Designing a nanobody against a bacterial DUF3459 domain

A tryptophan on a beta strand is the landmark of this site on a bacterial DUF3459 domain-containing protein. Around it lie aliphatic side chains, short loops and backbone available for hydrogen bonding. All structures and binding effects described here are computed, and none has been measured.

Target sequence: MYRLHQELIGLRRRHRWLHRARTEAVHVANEQLVYRSAGDGGRLLVALNLADAPARVPAPGAGELLAGAATVGGGSAQLPPHGWAVLAG

Starting nanobody: QVQLVESGGGSVQAGGSLRLSCAASGVTGEIIGMGWFRQAPGKQREFVAAIFVRYGITYYADSVKGRFTITRDNAKNTMYLQMDSLKPEDTAVYYCNALIRDEYGEFSLYWGQGTQVTVSS

The predicted pose of the binder on its target:
Amino acid sequence: MYRLHQELIGLRRRHRWLHRARTEAVHVANEQLVYRSAGDGGRLLVALNLADAPARVPAPGAGELLAGAATVGGGSAQLPPHGWAVLAG
Amino acid sequence: QVQLVESGGGSVQAGGSLRLSCAASGVTGEIIGMGWFRQAPGKQREFVAAIFVRYGITYYADSVKGRFTITRDNAKNTMYLQMDSLKPEDTAVYYCNALIRDEYGEFSLYWGQGTQVTVSS
């Protein structure tokens, strides 16, 4: 589980200086990861829950659930076990 | 260019089965997750099912748990949704989606065009 985060960070580090970074980490915890990404259609929050239990993660400015599964509210998102979600914002 | 194409929709009687496919083409990075949403006329789009691709772990909305099953063919980048014990309430347009991370570490979300499922009483 921690390995996936290291791989994602590693890929970013290798290309950061050559590639104008459009994805920033919002939250990095032992089993939860939240990134904000800029795209052609606006900003996205990408949330990953690597735990075998539901988790609540910070999702500042999050709007509509675009993909995956989450309950959004109060600047946070609730993700199912091993869930992923993409939120507007 | 990444494209997602759904197929397998159609009409069946209640209690019947359908199998939807979502084929991803043009992928140059890693598919992180894939999933299904559905939208019935006059209703909001709702979550159906998703898979965390690397781990092969699936999760389902309560309304479909035990009746719907995701599988994948990694060689073809194709996800399937097996829909058993169909009910009239399952009538909707079904959309697949994919969260993909490219070789530069950027995330993008892609959507299919949708496929109609109609379940008659």
């Amino acid at each position: 589980m921690y390995r996936l985060h290291q791989e994602l960070i590693g890929l970013r580090r290798r290309h950061r200086w050559l590639h104008r970074a459009r994805t920033e980490a919002v939250h990095v915890a032992n089993e939860q990861l939240v990134y904000r990404s800029a795209g052609d259609g606006g900003r996205l929050l990408v949330a990953l829950n690597l735990a075998d239990a539901p988790a609540r993660v910070p999702a500042p400015g999050a709007g509509e659930l675009l993909a995956g599964a989450a309950t959004v509210g109060g600047g946070s998102a609730q993700l199912p076990p091993h869930g992923w979600a993409v939120l507007a914002g | 260019q990444v494209q997602l194409v759904e197929s397998g929709g159609g009409s069946v009687q209640a209690g019947g089965s359908l199998r939807l496919s979502c084929a991803a083409s043009g992928v140059t990075g890693e598919i992180i997750g894939m999933g299904w949403f559905r939208q019935a006329p006059g209703k909001q789009r709702e979550f159906v099912a998703a898979i965390f691709v690397r781990y092969g772990i699936t999760y389902y909305a309560d309304s479909v748990k035990g009746r719907f099953t995701i599988t994948r063919d990694n060689a073809k980048n194709t996800m399937y949704l097996q829909m058993d014990s169909l009910k009239p309430e399952d009538t909707a347009v079904y959309y697949c989606n994919a969260l993909i991370r490219d070789e530069y570490g950027e995330f993008s979300l892609y959507w299919g065009q949708g496929t109609q499922v109609t379940v008659s009483s």

Numbering runs sequentially along each chain, without an antibody scheme. The tryptophan is target W84, met by the nanobody's CDR2 and CDR3. Each mutant carries one edit to the nanobody and is compared with the parent sequence, the best design up to that point.

The CDR1 edit G35P is predicted to bind far worse. Binder G35 only grazes target W84, yet the mutant has no reliable docked pose. Proline restricts the backbone and removes its amide hydrogen, so it may distort the nanobody beneath the binding surface.

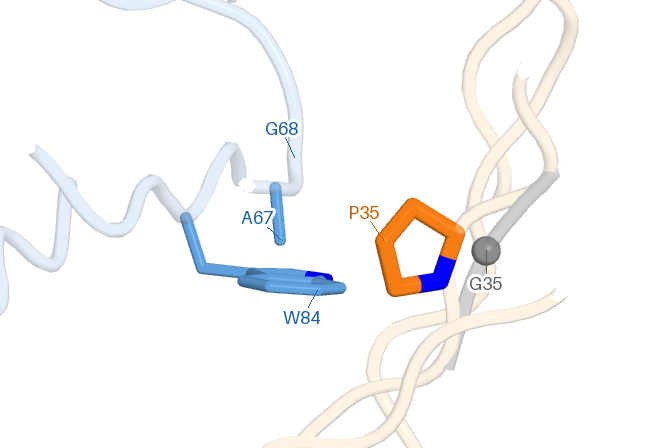
G35P overlaid on the parent's pose, with the old residue gray, the new one orange and target A67, G68 and W84 blue. Each close-up shows one of several predicted models, with close polar atoms joined by dashes; some don't hold up in repeat predictions, and the text doesn't count them.

With L109D in CDR3, the mutant is predicted to bind much worse. The leucine rests against target L66, A67 and V86, whereas the aspartate yields no convincing complex. A carboxylate entering this nonpolar patch would probably shed water without finding a partner for its charge.

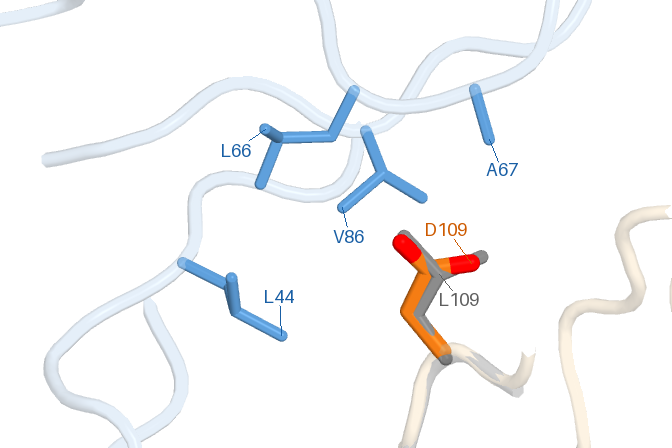
L109D overlaid on the parent's pose near target L66, A67 and V86.

Y59P, in CDR2, is predicted to bind far worse. The tyrosine lies against target A69, P80, G83 and W84 and hydrogen bonds to the W84 backbone. Proline offers neither the broad ring nor the hydroxyl, and the mutant cannot be placed with confidence.

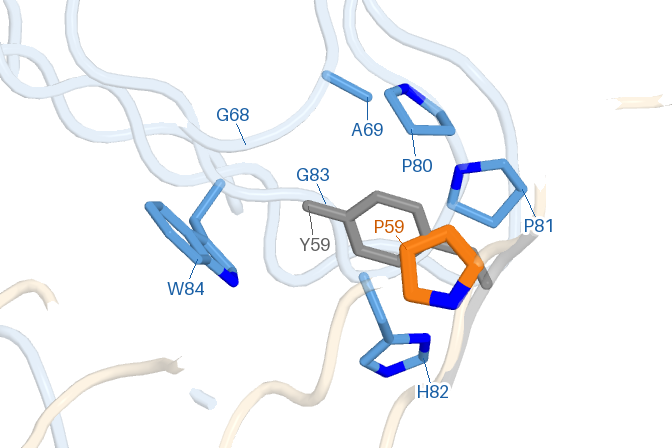
Y59P overlaid on the parent's pose near target A69, P80, G83 and W84.

At the same position, Y59G is also predicted to bind far worse, again without a dependable pose. Glycine leaves no side chain to cover the target. Since both flexible and rigid replacements fare badly, loss of the tyrosine itself is the likely common cause.

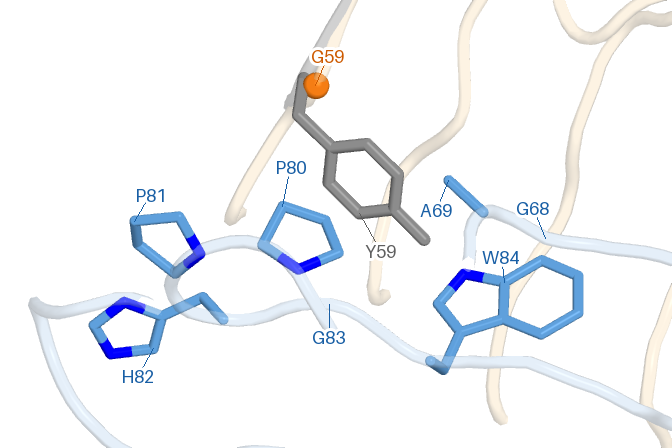
Y59G overlaid on the parent's pose near target A69, P80, G83 and W84.

The Y59L mutant is predicted to bind much worse too, and no clear pose emerges. Leucine is hydrophobic, but it is shorter, branched and without a hydroxyl. Together, these substitutions suggest a need for tyrosine's flat ring, its hydrogen bonding or both.

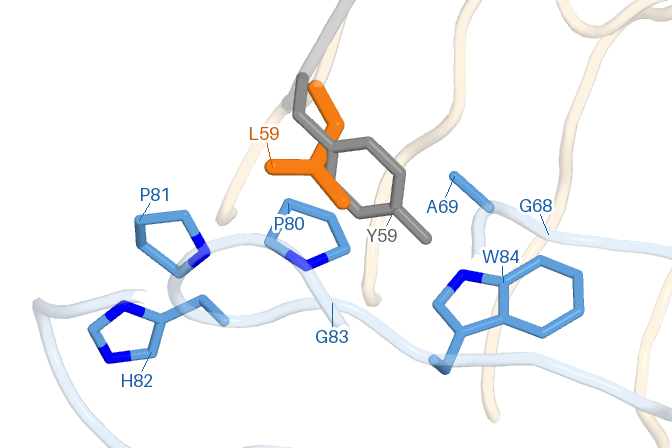
Y59L overlaid on the parent's pose near target A69, P80, G83 and W84.

Y104V, in CDR3, is predicted to bind about as well as the parent sequence. The tyrosine touches target H15 and H19, while valine makes no lasting contact, and binder N97 also leaves target A67. These contacts appear dispensable, but with nothing gained, Y104 stays.

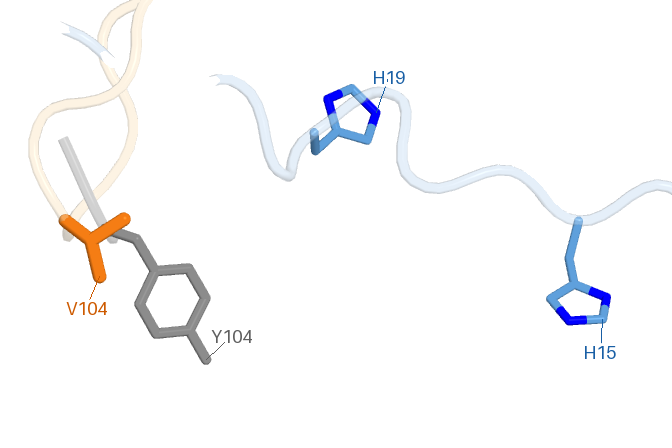
Y104V beside target H15 and H19.

The CDR3 edit S108D is predicted to bind better. Serine has no stable partner on the target, whereas aspartate forms a salt bridge with target R22. The acid, poorly tolerated at neighboring position 109, here finds an opposite charge, which plausibly explains the gain. This mutant becomes the parent sequence.

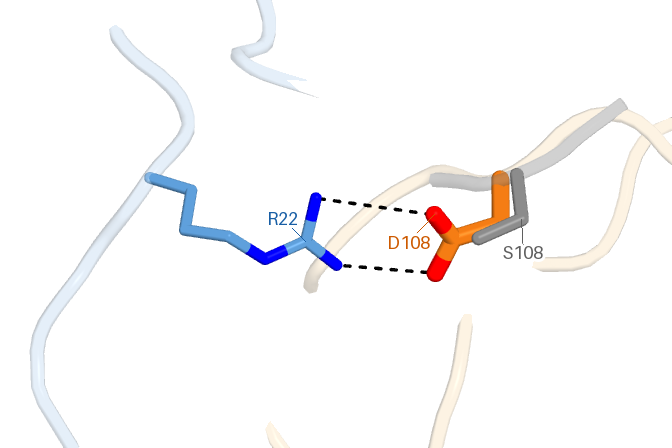
S108D beside target R22.

F107L, also in CDR3, is predicted to bind far worse. The phenylalanine nestles against target T23, Y35 and V46, and its backbone hydrogen bonds to target S37. The leucine mutant has no trustworthy pose, perhaps because a smaller, branched side chain cannot fill the ring's place.

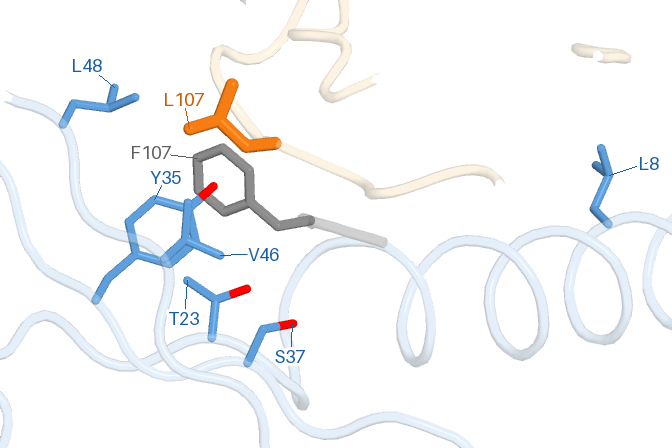
F107L among target T23, Y35, S37 and V46.

With R101N in CDR3, the nanobody is predicted to bind much worse. In the current parent sequence, the arginine forms a salt bridge with target E7 and a hydrogen bond to the backbone of target L4. Short, neutral asparagine gives no settled pose and may lack the reach to engage this part of the target.

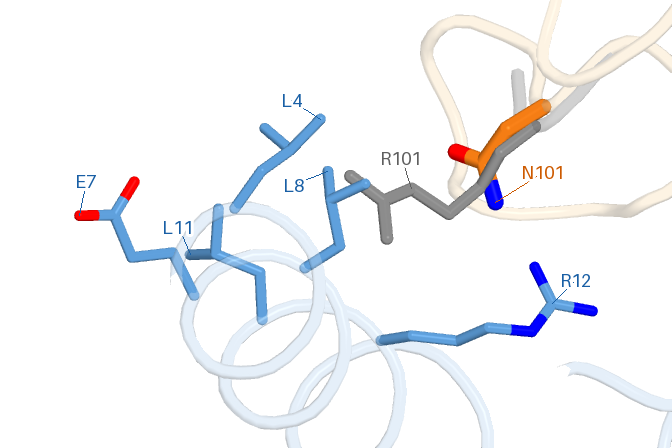
R101N near target L4, E7 and L8.

The CDR2 edit A50W is predicted to bind far worse. Alanine's methyl group already sits against target W84, so an indole ring probably has too little room. No credible complex is found for the mutant.

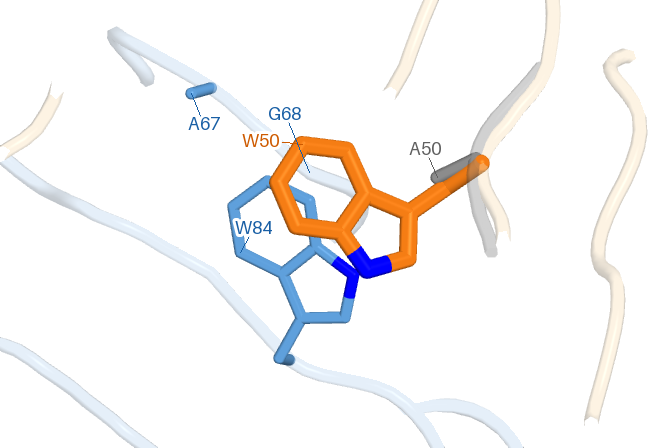
A50W overlaid on the parent's pose near target A67, G68 and W84.

R54V, in CDR2, is predicted to bind worse. The arginine's salt bridge to target E7 disappears, and valine makes no regular contact in its place. Binder A50 gains contact with target G68, and binder Y59 hydrogen bonds to the backbone of target P81 and H82. However, binder Y104 and E106 lose packing around target H19, so the cost may reflect this shift as well as the lost charge pair.

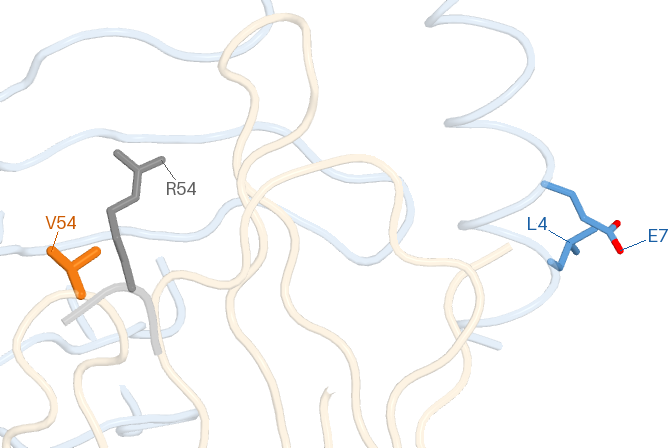
R54V near target L4 and E7.

The I51Y mutant, again altered in CDR2, is predicted to bind worse. Both residues hydrogen bond to target W84 through their backbone. New contacts even appear, from binder Y55 to target L50 and from binder R101 and F107 to target L8. The contacts do not explain the decline, though the larger ring might strain the nanobody itself.

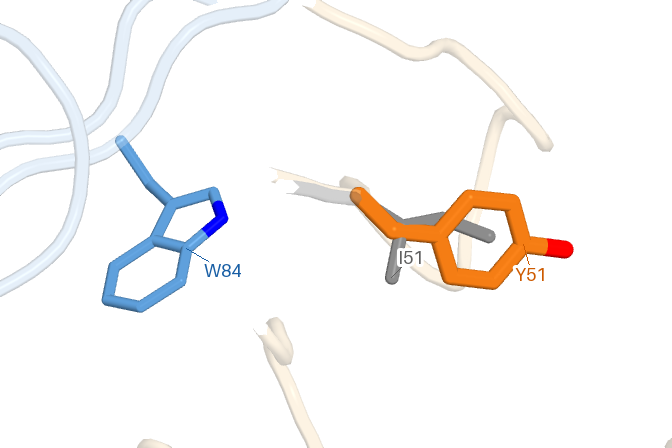
I51Y beside target W84.

M34E, in CDR1, is predicted to bind better. Methionine and glutamate both merely brush target W84, so no new contact accounts for the improvement. An indirect effect on loop shape is possible. The edit joins S108D in the parent sequence.

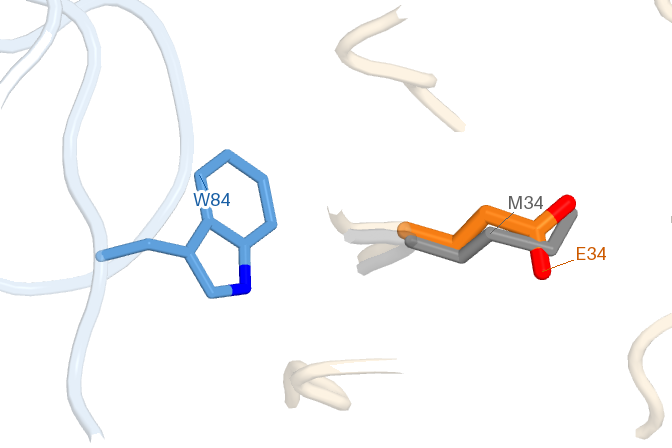
M34E beside target W84.

With E106N in CDR3, the mutant is predicted to bind better. Glutamate hydrogen bonds to target H19 and T23 and to the backbone of R22 and T23. Asparagine gives up contact with target H19 and A21, keeps the bonds to R22 and T23, and adds one to the R20 backbone. Its amide can donate as well as accept hydrogen bonds, which may suit this stretch of main chain.

Elsewhere, binder Y104 now rests on target R20, and binder E30 moves away from the like charge of target E7. The R54 salt bridge to target E7 and the R101 bond to target L4 are lost. The gain may thus involve the whole rearrangement, and E106N is carried forward.

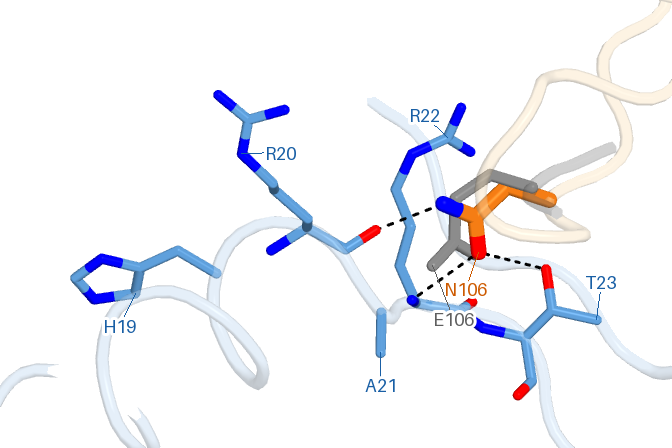
E106N along target H19, R20, A21, R22 and T23.

R101L is predicted to bind about the same as this parent sequence. Binder R101 now lacks a consistent contact, while leucine reaches target L8. Binder R54 regains its salt bridge with target E7, but binder E30 again approaches that acid, and these effects may cancel. The contrast with R101N could reflect either the replacement or the changed parent, so arginine is not shown to be essential. The edit is not kept.

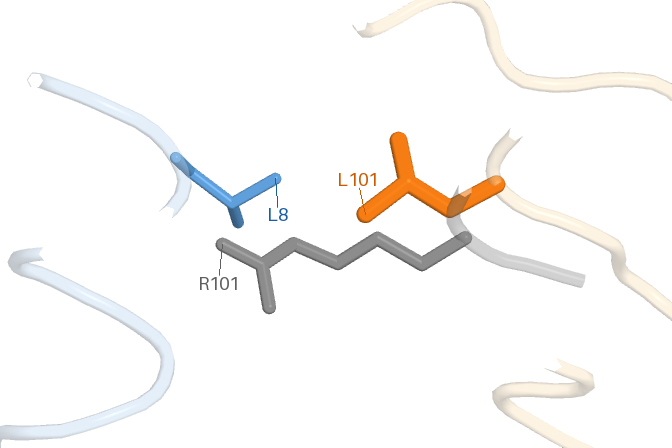
R101L near target L8.

The CDR2 edit Y55L is predicted to bind far worse. Leucine still touches target H82, as tyrosine does, but binder F52 loses its packing against target L50 and H82. A new contact between binder F37 and target L65 evidently does not compensate. The tyrosine ring may help hold its aromatic neighbor in position.

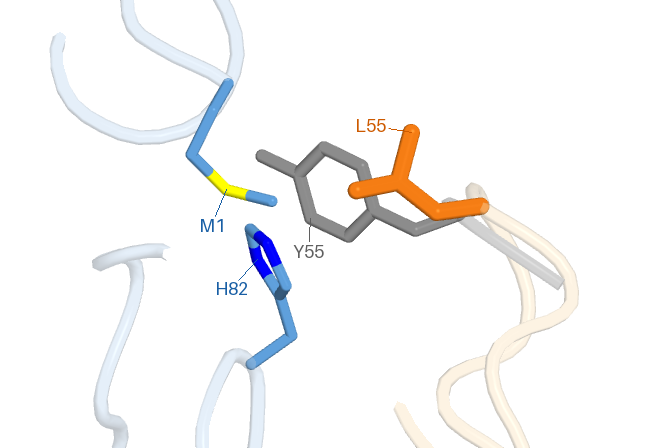
Y55L near target M1 and H82, with the old binder overlaid on the new pose.

G33I, in CDR1, is predicted to bind much worse. The glycine makes only glancing contact with target W84, and the mutant has no well-defined pose. A bulky, branched side chain may crowd the interface or disfavor a backbone shape that glycine allows.

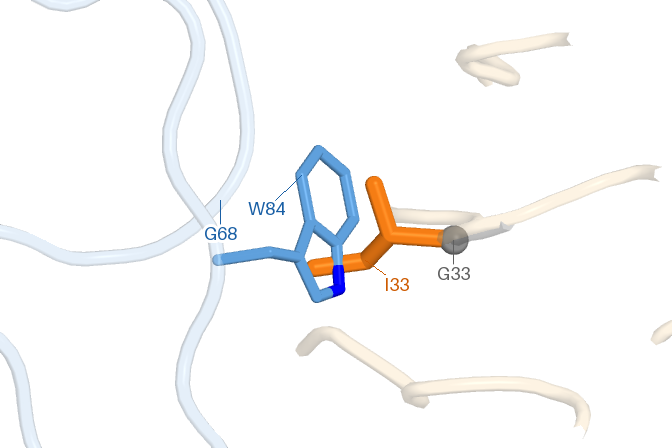
G33I overlaid on the parent's pose near target G68 and W84.

The best design overall combines M34E, E106N and S108D. It is predicted to bind far better than the starting nanobody, although its modelled interface is only moderately confident.

Final nanobody: QVQLVESGGGSVQAGGSLRLSCAASGVTGEIIGEGWFRQAPGKQREFVAAIFVRYGITYYADSVKGRFTITRDNAKNTMYLQMDSLKPEDTAVYYCNALIRDEYGNFDLYWGQGTQVTVSS

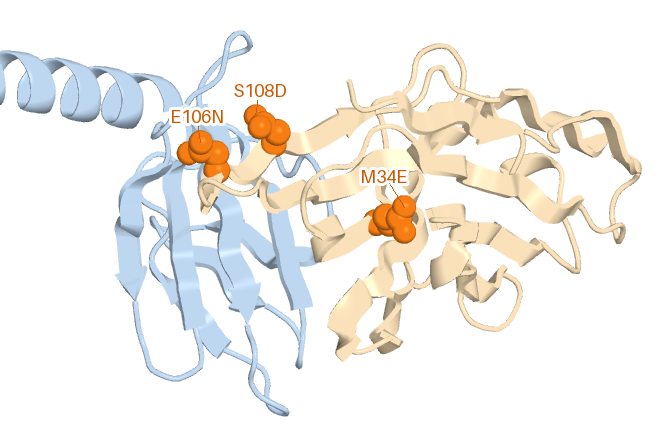
The final complex, with the target pale blue, the nanobody pale orange and the side chains that differ from the start shown as orange spheres.

The predictions favor a close, largely nonpolar fit around target W84, supplied by binder A50, F52 and L99 and supported by the backbone hydrogen bond of I51. They favor aromatic rings at binder Y55 against target H82, Y59 across target A69, P80 and G83, and F107 against target Y35 and V46. Binder position 109 suits a hydrophobic side chain facing target L66, A67 and V86.

Polar groups are favored around target R20 to T23, with an amide at binder 106 to engage the backbone and an acid at 108 to pair with R22. Glutamate at binder 34 is also preferred, for unclear reasons, while position 104 tolerates valine. The predictions argue against bulk at binder 33, 50 and 51, proline at 35, an acid at 109, and leucine in place of the rings at 55, 59 and 107. Asparagine at 101 and valine at 54 are also disfavored, at least in parents where those arginines pair with target E7.